The target is a bacterial PqqD family chaperone involved in lasso peptide biosynthesis. The site in question combines a face built from helices with a neighboring stretch of strand, and the binder is a 124-residue nanobody.

Target sequence: MTPLKTNLLALHAVVVATQGQISSNLAGEAVILDLASGVYYGLNEVGAKIWHLIQQPCTIQTIQQSLLQEYDVEPEICTQDLLQLLQELQAAGLINISHETPA

Starting nanobody: ELQLVESGGGLVQAGGSLTVSCAASGRTLSDFILGWSRQAPGKERELVAGISSDGRTKYADSVKGRFTISRDNAKNTLYLQMNSLKPEDTAMYYCAALNPYLSLVPTLDMYFYWGQGTQVTVSG

The two are predicted to dock like this:
């Protein structure tokens, strides 16, 4: 699996949640149940927003812009944390990340 | 880059108390979910305690009521207070940090930042 790096092509990558899981929102947080393994995961309020965005295919750039618009955070920190989260979710089998040619 | 350094380990008598610390540098800890794990000889690493950015805590059943996780954001430091220590608490103790968008999770796979560990040995 190609690791995500902070570069221009990474921002155009498309992220979408995988099939085979159930998720719900509780008090602004999300809980994800992976049906194949029976394991569940928790996301806080910001993580839950990211999870909602990727229920449909969404570029990393779009996710980044949405977070920067809603939260007062340093863009570099936000991007580092976002990319690291997506790598962890991908390693857990919860998302697919694909690279597309820019439109 | 977040760096974590544990300290405060040592030898303690069964029934005694010890506090281990984890100093962070490179980033402030305030947004991170933090945890302590341990690995005894010949055993798998296990999560002992976790603390969310808003102060919620979680403990392994084996340590509930005896261990307390806390943080001091002003000192950029995570603590584990261990009371009523038993020989089976002997292990290398590691502090760890989760991605700041996660809540407390059941598995160690999601912890990304780790320290080098501090040894706690409980005798008697």
């Amino acid at each position: 699996m190609t690791p995500l790096k902070t570069n221009l092509l990474a921002l155009h990558a498309v992220v979408v949640a995988t099939q085979g899981q159930i998720s719900s929102n509780l008090a602004g947080e999300a809980v994800i149940l992976d049906l194949a393994s029976g394991v569940y995961y928790g996301l806080n309020e910001v993580g839950a927003k990211i999870w909602h965005l990727i229920q449909q295919p969404c570029t990393i750039q779009t996710i980044q812009q949405s977070l920067l618009q809603e939260y007062d955070v340093e863009p570099e920190i936000c991007t580092q944390d976002l990319l690291q989260l997506l790598q962890e979710l991908q390693a857990a089998g919860l998302i697919n990340i694909s690279h597309e040619t820019p439109a | 880059e977040l760096q974590l350094v544990e300290s405060g380990g040592g030898l303690v008598q069964a029934g005694g108390s010890l506090t281990v610390s984890c100093a962070a540098s490179g980033r402030t800890l305030s947004d991170f979910i933090l945890g302590w794990s341990r690995q005894a000889p010949g055993k798998e690493r296990e999560l002992v305690a976790g603390i969310s950015s808003d102060g919620r805590t979680k403990y392994a059943d084996s340590v509930k009521g005896r261990f307390t996780i806390s943080r001091d954001n002003a000192k950029n430091t995570l603590y584990l207070q261990m009371n009523s220590l038993k020989p089976e608490d002997t292990a290398m103790y590691y502090c760890a940090a989760l991605n700041p968008y996660l809540s407390l999770v059941p598995t160690l796979d999601m912890y990304f930042y780790w320290g080098q560990g501090t040894q706690v040995t409980v005798s008697g």

Every structure and outcome here comes from computation, not from experiment. Residues are numbered sequentially along each chain, not by an antibody scheme. Each round mutates the nanobody and compares the result with the parent, the best design so far.

Round 1 tries Y101->M in CDR3. The tyrosine lies against target V46, I50, D81 and L85, and its backbone hydrogen-bonds to that of N44. This binder is predicted to bind far less avidly than the parent. No reliable pose emerges, but a flexible methionine may be a poor substitute for a broad ring between the helices.

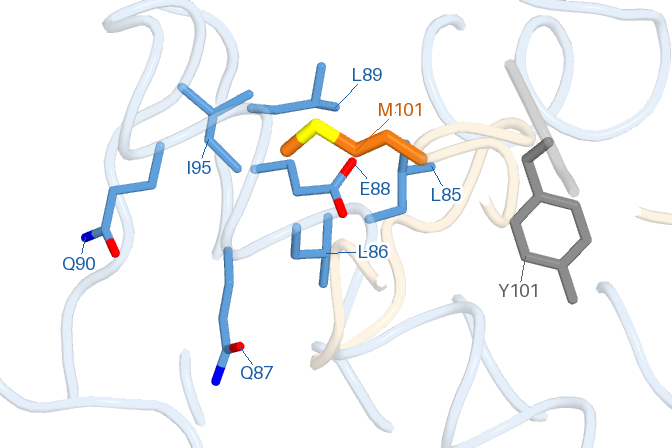
Y101->M overlaid on the parent's pose near target L85, E88 and L89, with the old side chain gray, the new one orange and target residues blue. Only one of the repeated predictions is pictured each time, with dashes for its possible hydrogen bonds; the text goes by what most predictions agree on, which may be fewer bonds.

Round 2 makes M110->S, at a CDR3 residue resting on target Y41 and E88. Introducing it is expected to lower binding sharply. The complex cannot be placed with confidence, and serine is probably too short and polar to cover that patch.

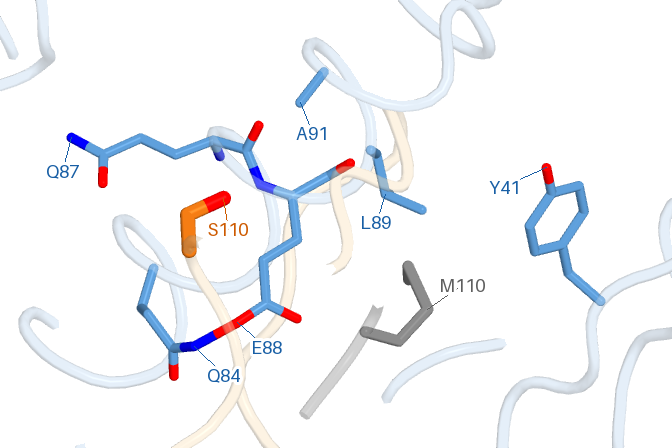
M110->S overlaid on the parent's pose near target Y41 and E88.

Round 3 combines N99->H/L102->H/S103->H in CDR3. N99 hydrogen-bonds to target D81 and Q84, L102 touches L85, and S103 bonds to the backbones of G42 and L43. Think of the trio as a large predicted downgrade to binding. Three rings might crowd the loop, but the pose is uncertain and none can be singled out.

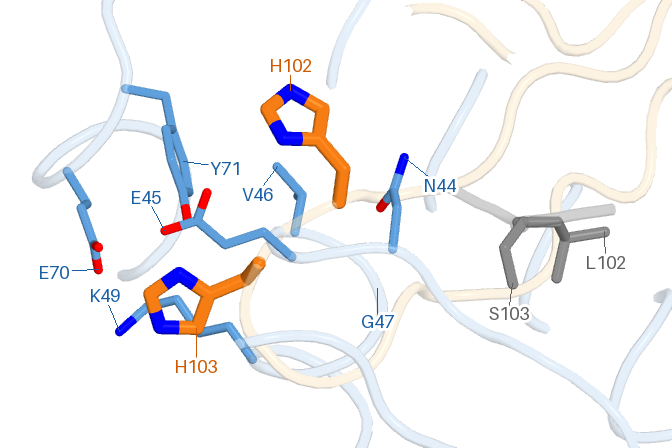
S103->H and L102->H overlaid on the parent's pose near target N44, E45 and V46.

Round 4 brings I33->A/D54->S/P106->E, one mutation in each CDR. Of the old residues only P106 has a steady target contact, with V39. Adding these should make modelled binding much tighter, and the variant becomes the parent. None of the new residues touches the target consistently. Elsewhere, binder Y101 gains target L82 and binder Y113 hydrogen-bonds to Q84, while N99 stops packing against Q84. These shifts do not clearly explain the gain or reveal which mutation matters.

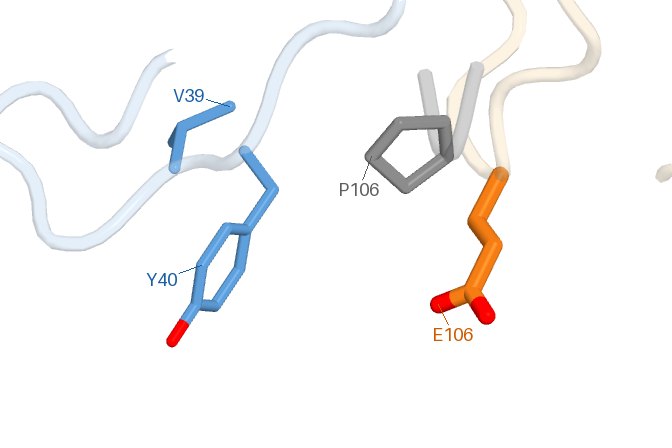
P106->E beside target V39 and Y40.

Round 5 tests N99->R. The asparagine hydrogen-bonds to target Q84 and the D81 backbone, and touches L85. The variant is predicted to leave the nanobody far less able to bind. Arginine leans on Q84 and forms a salt bridge with target E88, but binder P100 loses its bond to N44 and Y101 loses L82. The longer side chain seems to gain its charge pair at the cost of unsettling its neighbors.

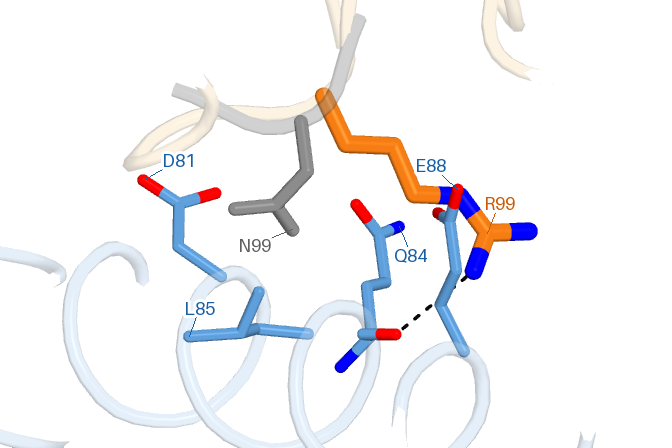
N99->R among target D81, Q84, L85 and E88.

Round 6 makes N99->S/S103->H/M110->R. In the parent, N99 meets target D81, Q84 and L85, S103 lies along G42 to N44, and M110 touches Y41. Introducing the set greatly lowers computed affinity. With no dependable pose, the cause cannot be assigned.

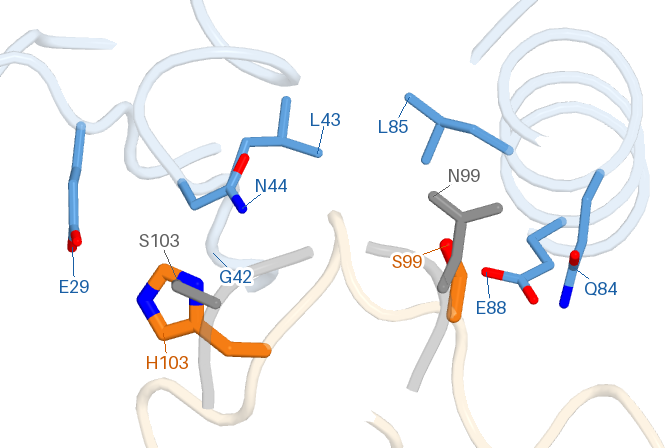
S103->H and N99->S with target E29, G42, Q84 and L85.

Round 7 tries F112->I, at a CDR3 position touching target Q84. This binder is predicted to bind more avidly than the parent, and it takes over that role. Isoleucine contacts both Q84 and E88. Binder Y101 adds a hydrogen bond to the target's C78 backbone, and S103 trades its bond to L43 for one to E29 while packing against L43. A smaller, branched side chain may let the whole loop settle better against the helix.

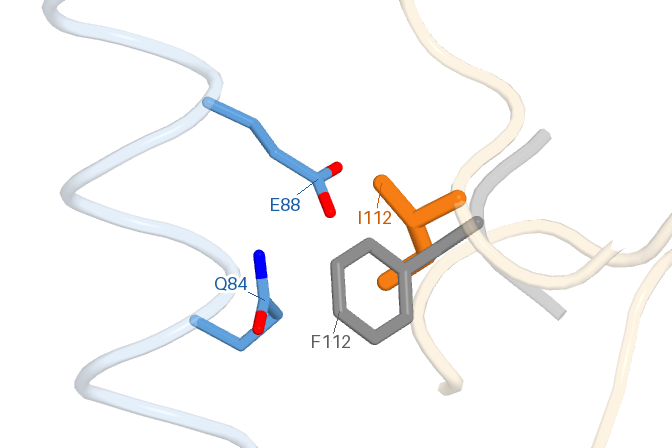
F112->I beside target Q84 and E88.

Round 8 makes S103->G. The serine hydrogen-bonds to target E29, pairs backbones with G42 and touches L43. Introducing glycine is expected to leave binding about the same, so the parent stays. The G42 backbone bond survives, binder V105 and T107 pick up target Y41 and V39, and binder L102 loses L43. The main chain apparently matters more here than the hydroxyl.

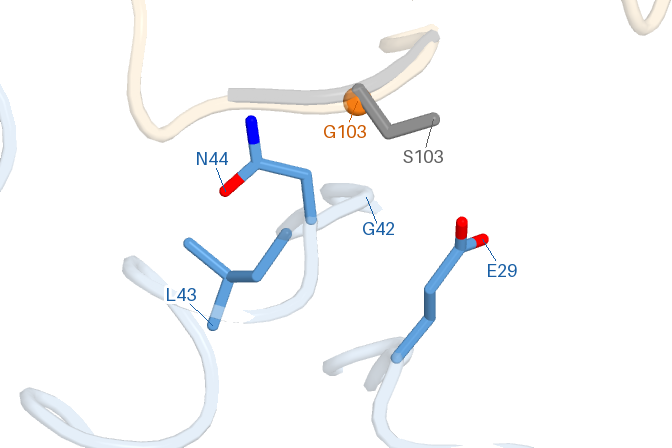
S103->G with target E29, G42, L43 and N44.

Round 9 combines S103->T/M110->L/I112->P. S103 sits by target E29, G42 and L43, M110 by Y41 and E88, and I112 by Q84 and E88. Think of this as a major downgrade to predicted binding. Threonine keeps the G42 pairing without E29, leucine reaches only Y41, and proline retains both partners. Binder L104 also loses its backbone bond to G42, so a looser hold on the strand may contribute.

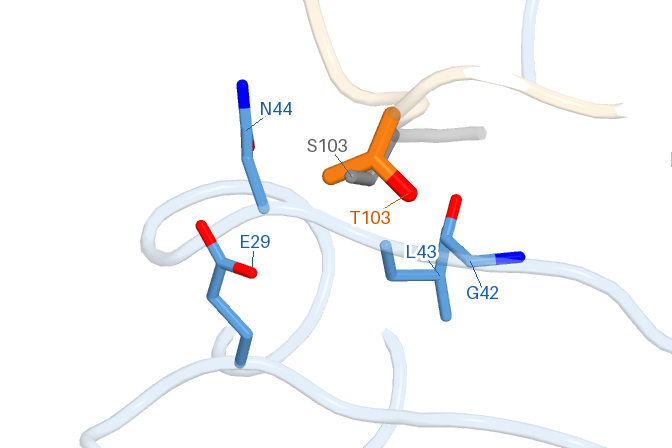
S103->T with target E29, G42, L43 and N44.

Round 10 puts M110->F at the contact with target Y41 and E88. Adding it should make modelled binding weaker. Phenylalanine keeps both partners and also reaches target A92, so the contacts do not explain the drop. Perhaps a rigid ring fits less comfortably than a flexible chain.

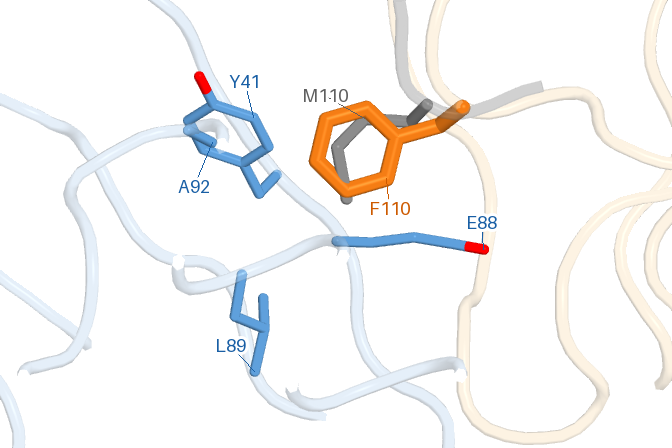
M110->F among target Y41, E88, L89 and A92.

Round 11 tests N99->H/Y101->W/V105->L. N99 contacts target D81 and L85, Y101 sits between the helices and bonds to C78, and V105 only grazes Y40 to G42. The variant is predicted to be much less able to bind. Histidine keeps the D81 bond, tryptophan reaches target L67 but gives up the C78 bond, and leucine finds no steady partner. Binder R56 and S103 both lose their links to target E29. The added bulk may shift the loop, though no one mutation can be blamed.

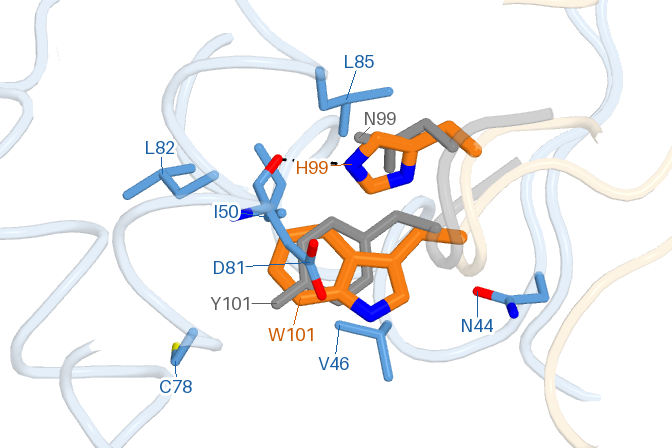
Y101->W and N99->H with target V46, I50, C78, D81 and L85.

Round 12 makes N99->P/P100->L/Y101->D. All three old residues contact target D81, P100 and Y101 bond to N44, and Y101 fills the space between the helices. Introducing them lowers predicted affinity steeply. No trustworthy pose results. Plausibly, a charge is unwelcome in that greasy pocket, and moving the proline reshapes the loop.

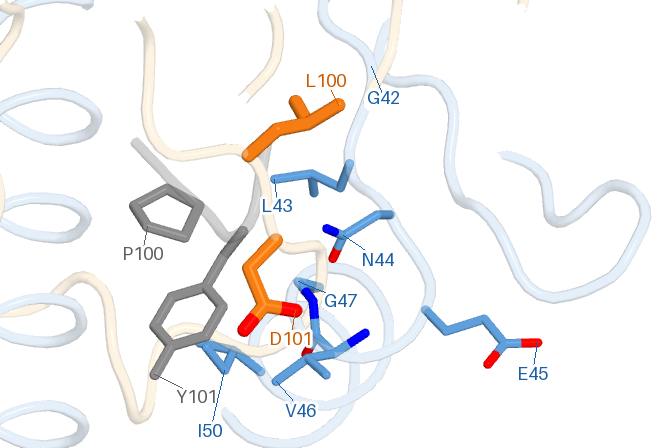
Y101->D and P100->L overlaid on the parent's pose near target N44, V46 and I50.

Round 13 tries R27->N/P100->R/Y101->Q. R27, in CDR1, forms a salt bridge with target D81, while P100 and Y101 engage N44 and the helices. This binder is expected to bind far less avidly than the parent. Its placement is unresolved, and losing the charge pair, the rigid proline or the aromatic ring could each play a part.

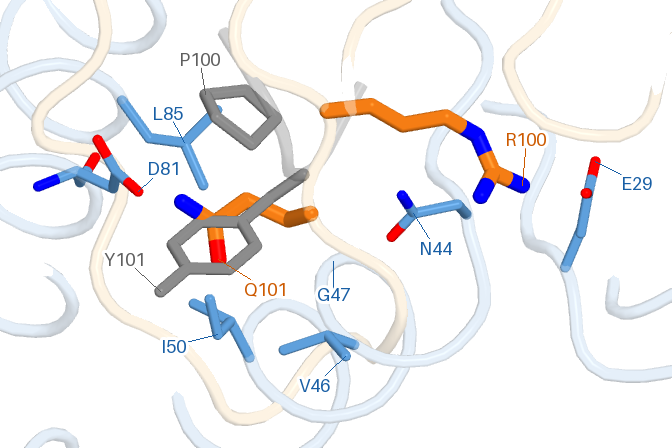
Y101->Q and P100->R overlaid on the parent's pose near target N44, V46, D81 and L85.

Round 14 takes M110->L alone, again at target Y41 and E88. Introducing it is predicted to lower binding. Leucine holds Y41 but not E88, binder R56 loses its salt bridge to E29, and S103 no longer packs against the strand. Together with serine and phenylalanine, this suggests that the spot suits methionine's long, unbranched shape. The drop is smaller than in round 9, so the other mutations there probably added to the cost.

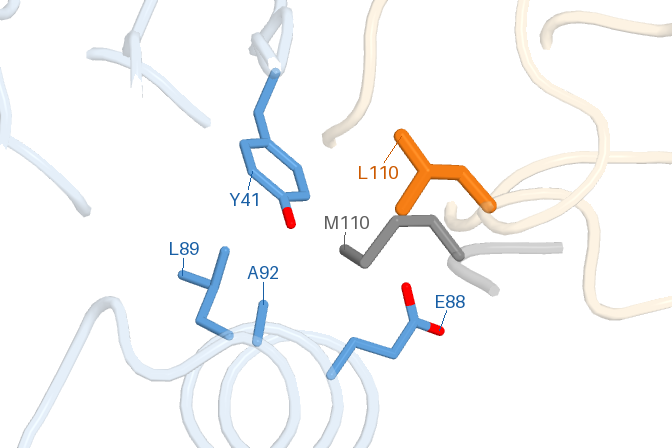
M110->L among target Y41, E88, L89 and A92.

Round 15 combines L102->R/S103->T/I112->P. L102 touches target L43 and L85, S103 bonds to E29 and G42, and I112 rests on Q84 and E88. Think of it as a downgrade to computed binding. Arginine keeps L85 and adds a salt bridge to E88, threonine stays paired with G42, and proline only brushes the helix. Binder L104 loses its G42 bond and M110 loses Y41, which may outweigh the new charge pair.

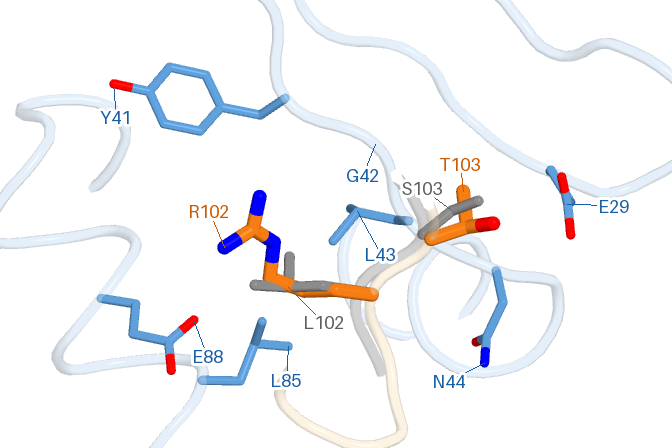
S103->T and L102->R with target E29, G42, L85 and E88.

Round 16 makes L102->V, shortening the side chain that spans target L43 and L85. Adding it should make predicted binding weaker. Valine merely skims both. Binder S103 swaps its E29 bond for bonds to the strand's backbone, while Y101 loses its bond to C78 and L104 its bond to G42. Leucine's extra reach likely helps seat the loop between strand and helix.

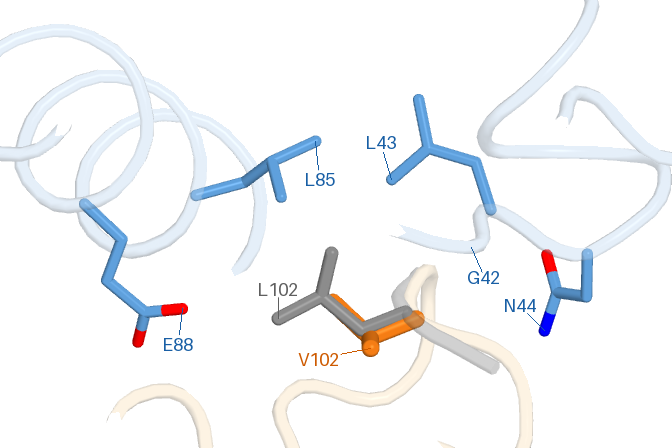
L102->V with target G42, L43, L85 and E88.

Round 17 tests S103->T/T107->L/M110->Q. S103 bonds to target E29 and G42, T107 lightly touches V39 and Y41, and M110 covers Y41 and E88. The variant is predicted to leave the nanobody far less able to bind. No clear pose is found. A polar residue at 110 is a reasonable suspect, but this round does not isolate it.

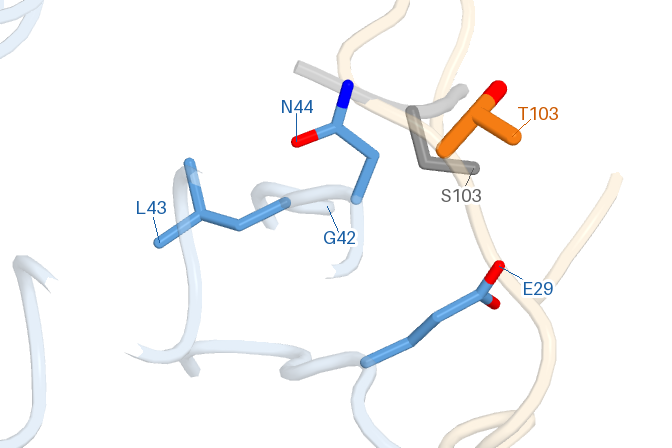
S103->T beside target E29, G42, L43 and N44.

The best design overall is the round 7 variant, which carries I33->A/D54->S/P106->E/F112->I and is predicted to bind far better than the start. In its confidently modelled interface, binder E106 also touches target Y40 and hydrogen-bonds to its backbone.

Final nanobody: ELQLVESGGGLVQAGGSLTVSCAASGRTLSDFALGWSRQAPGKERELVAGISSSGRTKYADSVKGRFTISRDNAKNTLYLQMNSLKPEDTAMYYCAALNPYLSLVETLDMYIYWGQGTQVTVSG

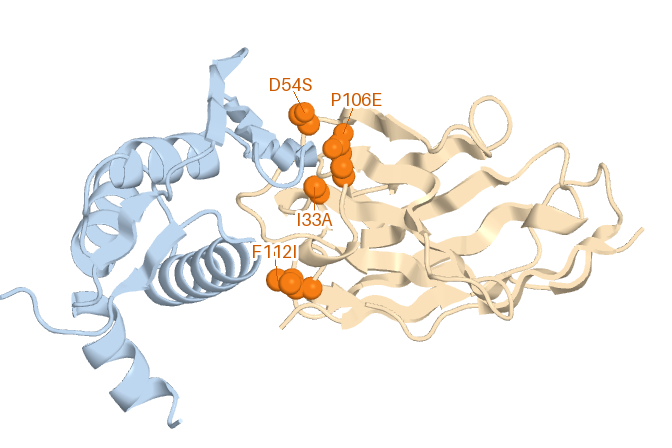
The whole final complex, with the target pale blue, the binder pale orange and side chains that differ from the start as orange spheres.

The predictions favor a CDR3 that holds the helices and the strand at once. On the helical side, they prefer tyrosine at binder position 101, set among target V46, I50, L82 and L85, with a compact asparagine at 99 and a leucine at 102 long enough to bridge L43 and L85. Along the strand, binder positions 103 and 104 pair with target G42 through their backbones, and either serine or glycine serves at 103. Flexible methionine at 110 suits target Y41 and E88, and isoleucine does better than phenylalanine at 112. Binder R27 and R56 add salt bridges to target D81 and E29, while A33, S54 and E106 are supported only as a set.

The same predictions argue against replacing the tyrosine at 101, shortening 102, or making 110 small, branched or aromatic. They also caution against chasing a salt bridge to target E88 from position 99 or 102, since both variants that formed one lost backbone hydrogen bonds nearby and are expected to bind more weakly.